# Changing a minibinder against a RES domain-containing protein

The target is a RES domain-containing protein from Terriglobia.

Target sequence: MPGLWRLYRAKYGAGLDGIGGTFADGRWHSRGDRVAYFGASPAIAVLERLAHTDADLLPGDLRLAHFEYPEAVSTIRVEELSALPADWIQNEAAMRGIARQWWRERSSCLLLVPSAILPEESNLLFNPQHPQAASLQLVGERPFRFDPRLL

Starting binder sequence: MRARRYERYTVYPEQNGDTITFVIEPLGFHGHTVVLDYPASAPEDSIDEFEDELDYAVDIARDDVAI

In silico complex, binder last:
């Protein structure tokens, strides 16, 4: 079972309602679709945030949160839906199309996707409208600051 | 479209009938654009009244499109 790790700003909450997906397209979701993202490990969750934010814009109120499901949760690997083309990292429109179908159909609660930054690692999409979404439990969380050597 | 620069992003307001759309280009959010739609009720000056909402949308989008 992959981990479910998320960095979030304390002032806004964990974002498990997926509202952030309504404001912008992502590689794996269309703008308007309520979706939230987890890193499969705390390291990848941290790396993903660092890759998308300039160092001088990192907020001071980040929290690192660990979630889990107490029971088995429906999870699909994106490769089970479609073979990924060799250029999948650059082809965001095609990836968005595959994930949008998953989201609309509520095929599973979680979708396991490779990380574009480090493809040996994984992230998970979370569909808050799936019947199993409400069973997600916070295991623990703490304030998080990036090590200055990473900046 | 008239761009307005804020500390962490640039906002391009556009009115389309009874909807105003804010297209936001966040600083350091590479390859991603944040979009908010509101009912058309205000001229360009009301952008300043939306600063908290714009910050929220940008910050939340970063949390959810960081993949």
């Amino acid at each position: 079972m992959p981990g479910l790790w998320r960095l979030y700003r304390a002032k806004y909450g964990a974002g498990l309602d997926g509202i952030g997906g309504t404001f912008a397209d992502g590689r794996w979701h269309s703008r308007g679709d309520r979706v939230a993202y987890f890193g499969a490990s705390p390291a990848i969750a941290v790396l993903e945030r660092l890759a998308h934010t300039d160092a001088d814009l990192l907020p001071g109120d980040l929290r690192l949160a660990h979630f889990e499901y107490p029971e088995a949760v429906s999870t699909i690997r994106v490769e089970e839906l479609s073979a990924l083309p060799a250029d999948w990292i650059q082809n965001e429109a095609a990836m968005r199309g595959i994930a949008r179908q998953w989201w609309r159909e509520r095929s599973s609660c979680l979708l396991l996707v490779p990380s574009a930054i480090l493809p040996e690692e994984s992230n998970l999409l979370f569909n808050p409208q799936h019947p199993q979404a409400a069973s997600l439990q916070l295991v623990g969380e703490r304030p998080f600051r990036f090590d200055p050597r990473l900046l | 479209m008239r761009a307005r620069r804020y500390e962490r992003y640039t906002v391009y307001p556009e009115q389309n009938g009874d909807t105003i759309t804010f297209v936001i280009e966040p600083l350091g959010f590479h390859g991603h654009t944040v979009v908010l739609d509101y009912p058309a009720s205000a001229p360009e000056d009301s952008i300043d009244e939306f600063e908290d909402e714009l910050d929220y949308a940008v910050d939340i989008a970063r949390d959810d499109v960081a993949i």

Every structure and every effect on binding here is a computed prediction, not a measurement.

## Step 1: D55N

Binder D55, in the helix, only grazes target Y12. How would you describe the impact of D55N on binding?

Result: Negligible, by prediction, so the starting design remains the reference. The complex cannot be modelled confidently, leaving the contacts of N55 unknown.

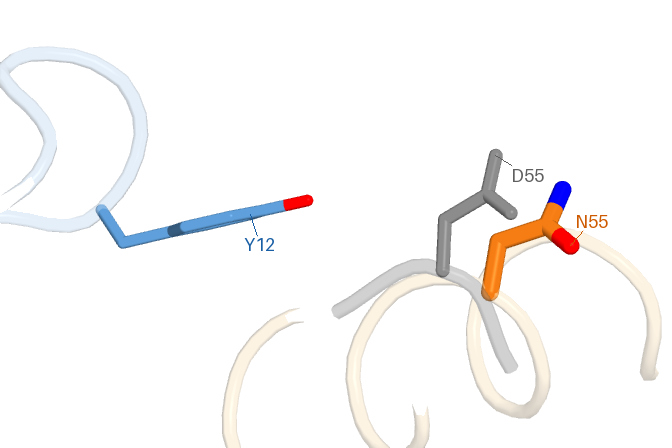
D55N beside target Y12, with the old side chain gray, the new one orange and target residues blue. These views use one predicted model apiece and draw its polar contacts as dashes; some don't hold up in repeat predictions, and the text doesn't count them.

## Step 2: R8E and Y56R

Binder loop residue R8 rests on target L57, and helix residue Y56 on target Y12, I19 and F23. Are these changes good or bad news for binding?

Result: Neutral news, as computed, and the reference stays. The binder's placement is uncertain, so this is weak evidence that either residue is dispensable.

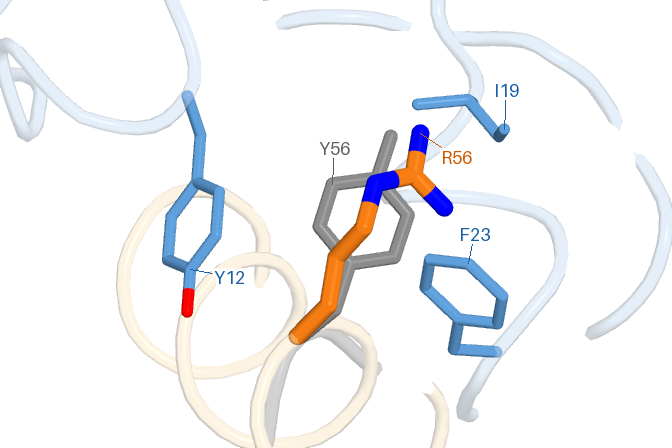
Y56R with target Y12, I19 and F23.

## Step 3: I60N

In the binder's helix, I60 lies against target Y12, I19, G20 and F23. What would you expect from I60N?

Result: Expect roughly unchanged binding; the reference stays. N60 still meets target I19 and F23, and binder D64 gains a hydrogen bond to the target's Y37 backbone, perhaps offsetting the lost hydrophobic contact.

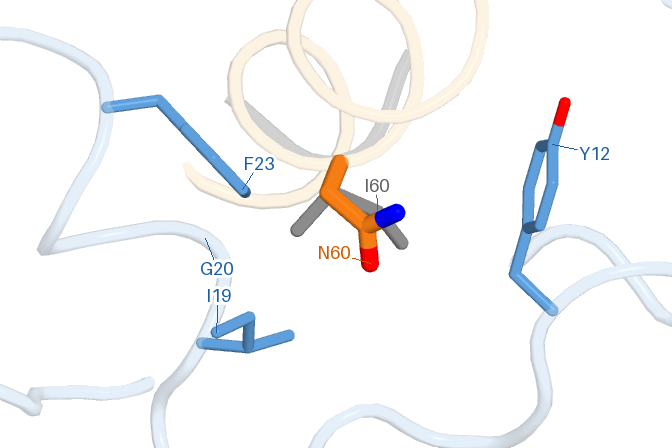
I60N with target Y12, I19, G20 and F23.

## Step 4: L27R and I67F

Binder loop residue L27 brushes target L57, while the C-terminal I67 contacts target Y37, E48 and N123. Does this pair favour or disfavour binding?

Result: It favours predicted binding, and both changes enter the reference. R27 forms salt bridges with target D54 and D56 and leans on L57, while F67 adds target F38 to its contacts. Charge pairing and aromatic packing could each contribute.

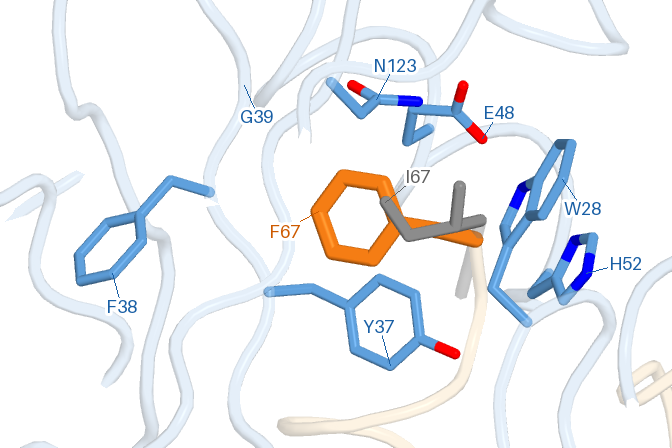
I67F with nearby target residues, including Y37, F38, E48 and N123.

## Step 5: A61P

Binder helix residue A61 sits just within reach of target G20, F23 and A24. What impact does A61P have?

Result: A negative one, by prediction, so it is dropped. P61 presses on target F23 and A24, but binder R27 loses its salt bridge to target D54. Proline lacks a backbone NH and may distort the helix.

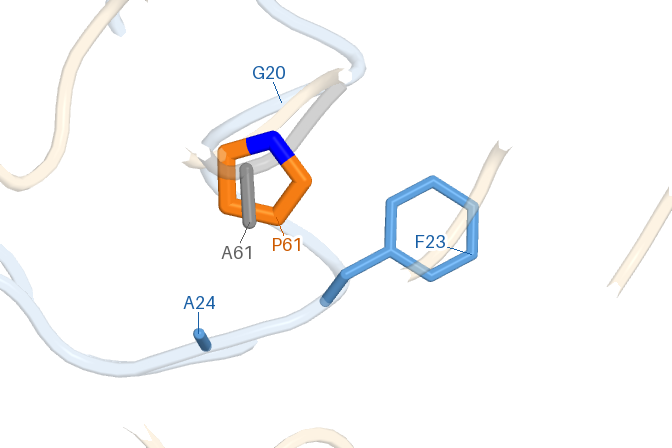
A61P with target G20, F23 and A24.

## Step 6: R62W and D63E

In the binder's helix, R62 contacts target R49 and hydrogen-bonds to the H52 backbone. Binder D63 touches target Y8, bonds to the R9 backbone and pairs with R49. Is this combination good or bad news?

Result: Neither, in the model, and the reference stays. W62 contacts target L57 instead, while E63 keeps Y8 and R9 but moves its salt bridge to target R6. Gains and losses may cancel.

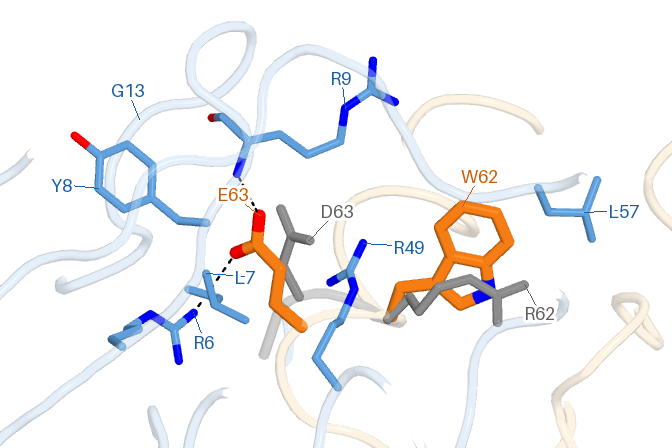
R62W and D63E with target residues including R6, Y8, R9, R49 and L57.

## Step 7: R62I

Binder R62 still lies against target R49 and bonds to the H52 backbone. What would you expect from isoleucine here?

Result: Expect much stronger binding; this becomes the reference. I62 keeps the R49 contact without the hydrogen bond, and binder F29 and D59 gain packing on target A24 and R9, respectively. A compact hydrophobic group plausibly suits the stem of R49 while avoiding repulsion between two arginines.

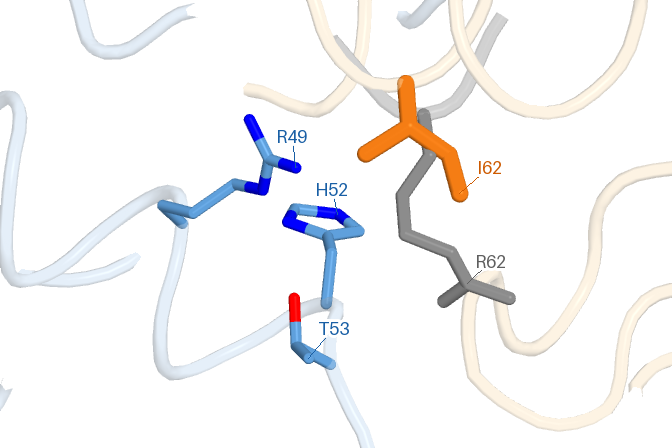
R62I with target R49, H52 and T53.

## Step 8: A61S and F67Y

Binder A61 skims target G20, F23 and A24, and binder F67 now rests on target Y37, F38 and E48. Does adding a hydroxyl to each favour or disfavour binding?

Result: It strongly disfavours predicted binding, and both changes are discarded. S61 remains a marginal contact, while Y67 exchanges target F38 for N123. Either hydroxyl may be costly to shield from water, but their effects cannot be separated.

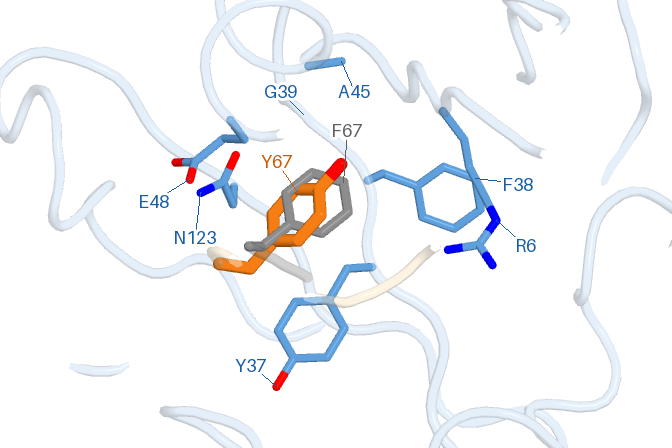
F67Y with target residues including Y37, F38, E48 and N123.

## Step 9: A61E and D63Q

Binder A61 lies near target G20, F23 and A24, while binder D63 engages target Y8, R9 and R49. How would you describe the impact of these changes?

Result: Strongly negative, by prediction, so the reference stays. No reliable arrangement emerges. Crowding at 61 or loss of the charge facing target R49 are possible causes only.

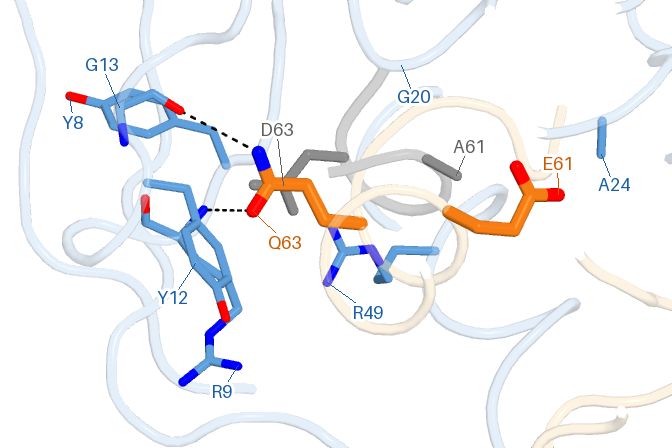
A61E and D63Q with target residues including Y8, R9, G20, A24 and R49.

## Step 10: R8K and I62W

Binder R8 is now close to the like-charged target R9, and binder I62 rests on target R49. Is this pair good or bad news?

Result: Very bad news for modelled binding, and neither is kept. K8 remains near target R9. W62 leaves target R49 for L57, as in step 6, and binder F29 loses target A24 and H52. Tryptophan probably forfeits isoleucine's advantage, though R8K may contribute.

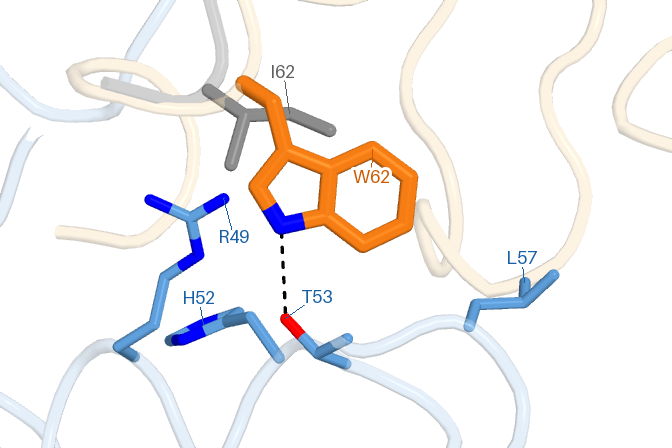
I62W with target R49, H52, T53 and L57.

## Step 11: I60V

In the reference, binder I60 contacts target I19 and F23. What would you expect from the smaller valine?

Result: Expect about the same binding, so I60 stays. V60 touches both residues, plus target Y12 and G20. Together with step 3, this suggests some tolerance at position 60.

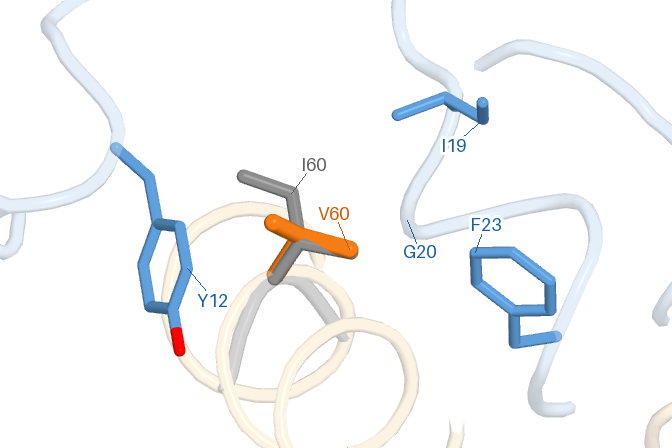
I60V with target Y12, I19, G20 and F23.

## Step 12: R27L and D55V

Binder R27 pairs with target D54 and D56 and contacts L57; binder D55 hardly reaches target Y12. Do these changes favour or disfavour binding?

Result: They disfavour it in the model and are dropped. L27 loses both salt bridges and only brushes target L57, while V55 remains peripheral. The lost charge pairing is the likelier cause, although it is not isolated.

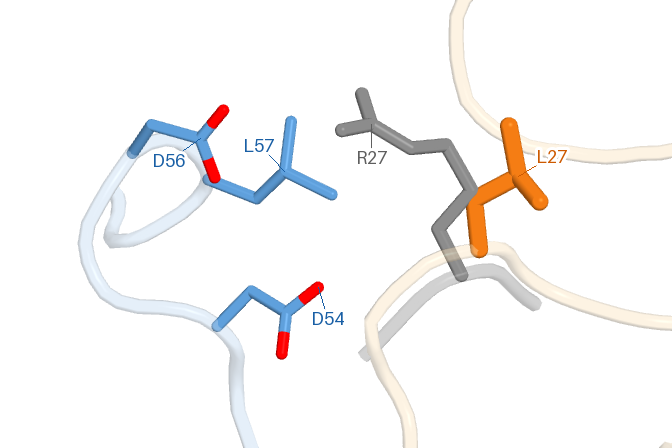
R27L with target D54, D56 and L57.

## Step 13: D64M and A66W

Binder helix residue D64 pairs with target R6, hydrogen-bonds to the G20 and Y37 backbones and touches A36, though it lies near the acidic D17. Binder A66 rests on target H52 and bonds to it through its backbone. What is the impact of replacing both?

Result: Strongly negative, as computed; the reference stays. M64 retains only packing on target G20, and W66 only the H52 hydrogen bond. Losing the aspartate's polar network probably hurts, as may tryptophan's bulk.

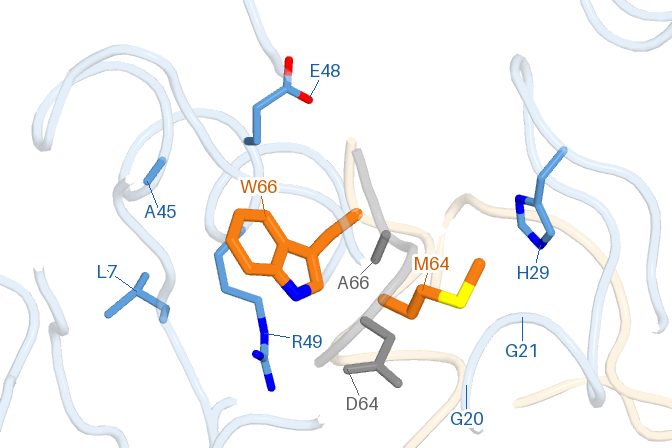
D64M and A66W with target residues including G20, H29, E48 and R49.

## Step 14: V35F and D64H

Binder strand residue V35 shares a backbone hydrogen bond with target F23 and touches R31. Binder D64 holds its network with target R6, G20 and Y37. Are these changes good or bad news?

Result: Very bad news for predicted binding, and both are discarded. F35 keeps the same contacts. H64 hydrogen-bonds to target R6 and the G15 and G20 backbones, but loses the salt bridge and the Y37 bond. With step 13, this suggests that 64 needs its negative charge, though neither step changes it alone.

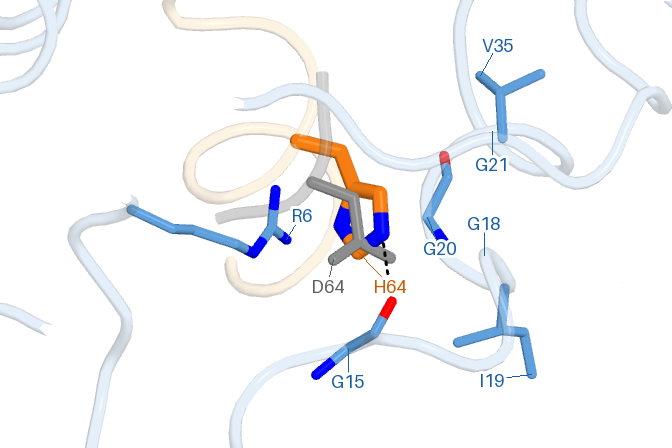
D64H with target residues including R6, G15, G18 and G20.

## Step 15: A66S

Binder A66, just beyond the helix, lies on target H52 and bonds to it through its backbone. What would you expect from serine?

Result: Expect weaker binding, so A66 stays. S66 touches target R49 and H52, but the hydrogen bond passes to binder F67, and binder F29 loses target A24 and H52. The hydroxyl may unsettle the packing around that histidine.

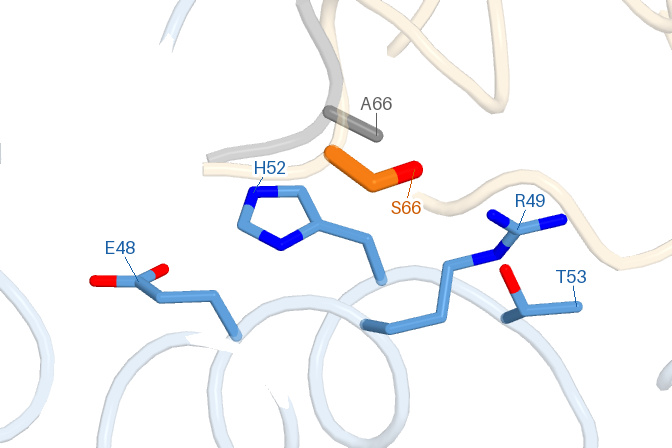
A66S with target E48, R49, H52 and T53.

## Step 16: G28M and D59E

Binder loop residue G28 skirts target H52, T53, D54 and L57. Binder helix residue D59 lies against target R9 and Y12, forming a salt bridge and a hydrogen bond, respectively. Does this pair favour or disfavour binding?

Result: It disfavours computed binding and is not kept. M28 merely grazes target H52, while E59 keeps the salt bridge but loses the Y12 hydrogen bond. Glutamate may be too long, or the loop may need glycine's flexibility.

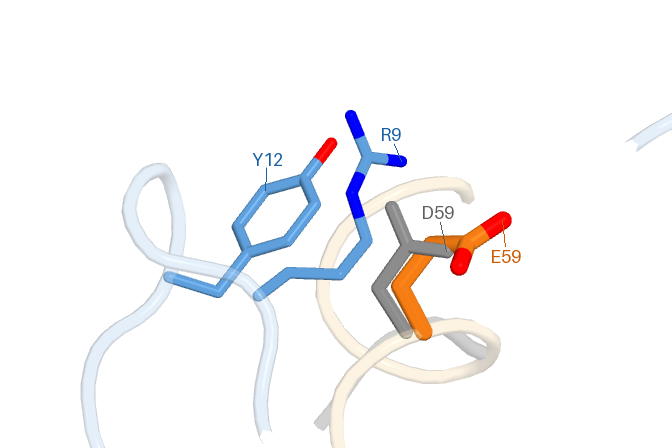
D59E with target R9 and Y12.

## Step 17: F29W and H32R

In a binder loop, F29 rests on target A24 and H52, while H32 scarcely reaches target D25, G26 and E92. How would you describe the impact of these changes?

Result: Positive, by prediction, and both enter the reference. W29 keeps the same partners with a larger ring. R32 pairs with target E92, bonds to the D25 backbone and contacts G26, despite the nearby positive R96. Arginine's reach and tryptophan's surface may both help.

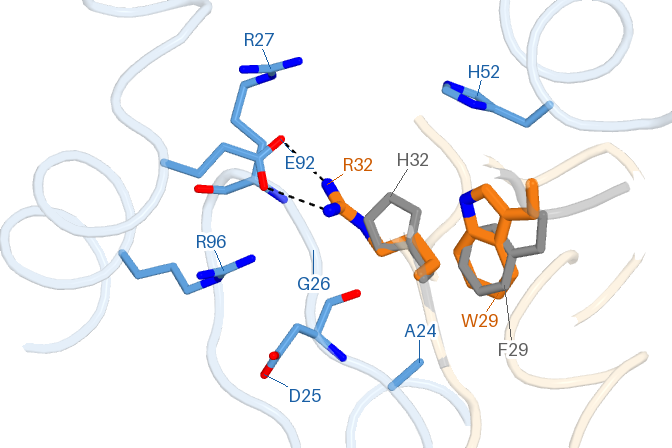
F29W and H32R with target residues including A24, D25, G26, H52, E92 and R96.

## The best design

The design from step 17 is the best overall, carrying L27R, F29W, H32R, R62I and I67F. Its interface is modelled confidently, and it is predicted to bind far better than the start.

Final binder sequence: MRARRYERYTVYPEQNGDTITFVIEPRGWHGRTVVLDYPASAPEDSIDEFEDELDYAVDIAIDDVAF

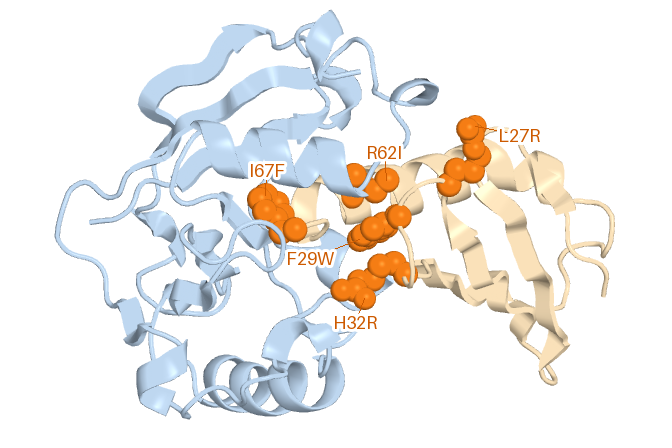
The final complex, with the target pale blue, the binder pale orange and side chains that differ from the start as orange spheres.

## What this target wants

The predictions favour a binder helix that offers aspartates to the target's arginines: D59 to R9, D63 to R49 and D64 to R6. Binder L36, Y56, A57 and I60 cover target F23, with some latitude at 60, while V35 bonds to its backbone.

The clearest single gain is isoleucine at binder position 62, against target R49. Changes made in pairs support arginines at binder 27 and 32, facing target D54, D56 and E92, and aromatic rings at 29 and 67, against target A24 and H52 and against Y37 and F38, respectively.

The predictions favour keeping alanine at binder 61 and 66, where proline and serine, respectively, each do worse alone. With less certainty, they argue against removing the charge at 27, 63 or 64, lengthening D59, replacing I62 with tryptophan or adding a hydroxyl to F67.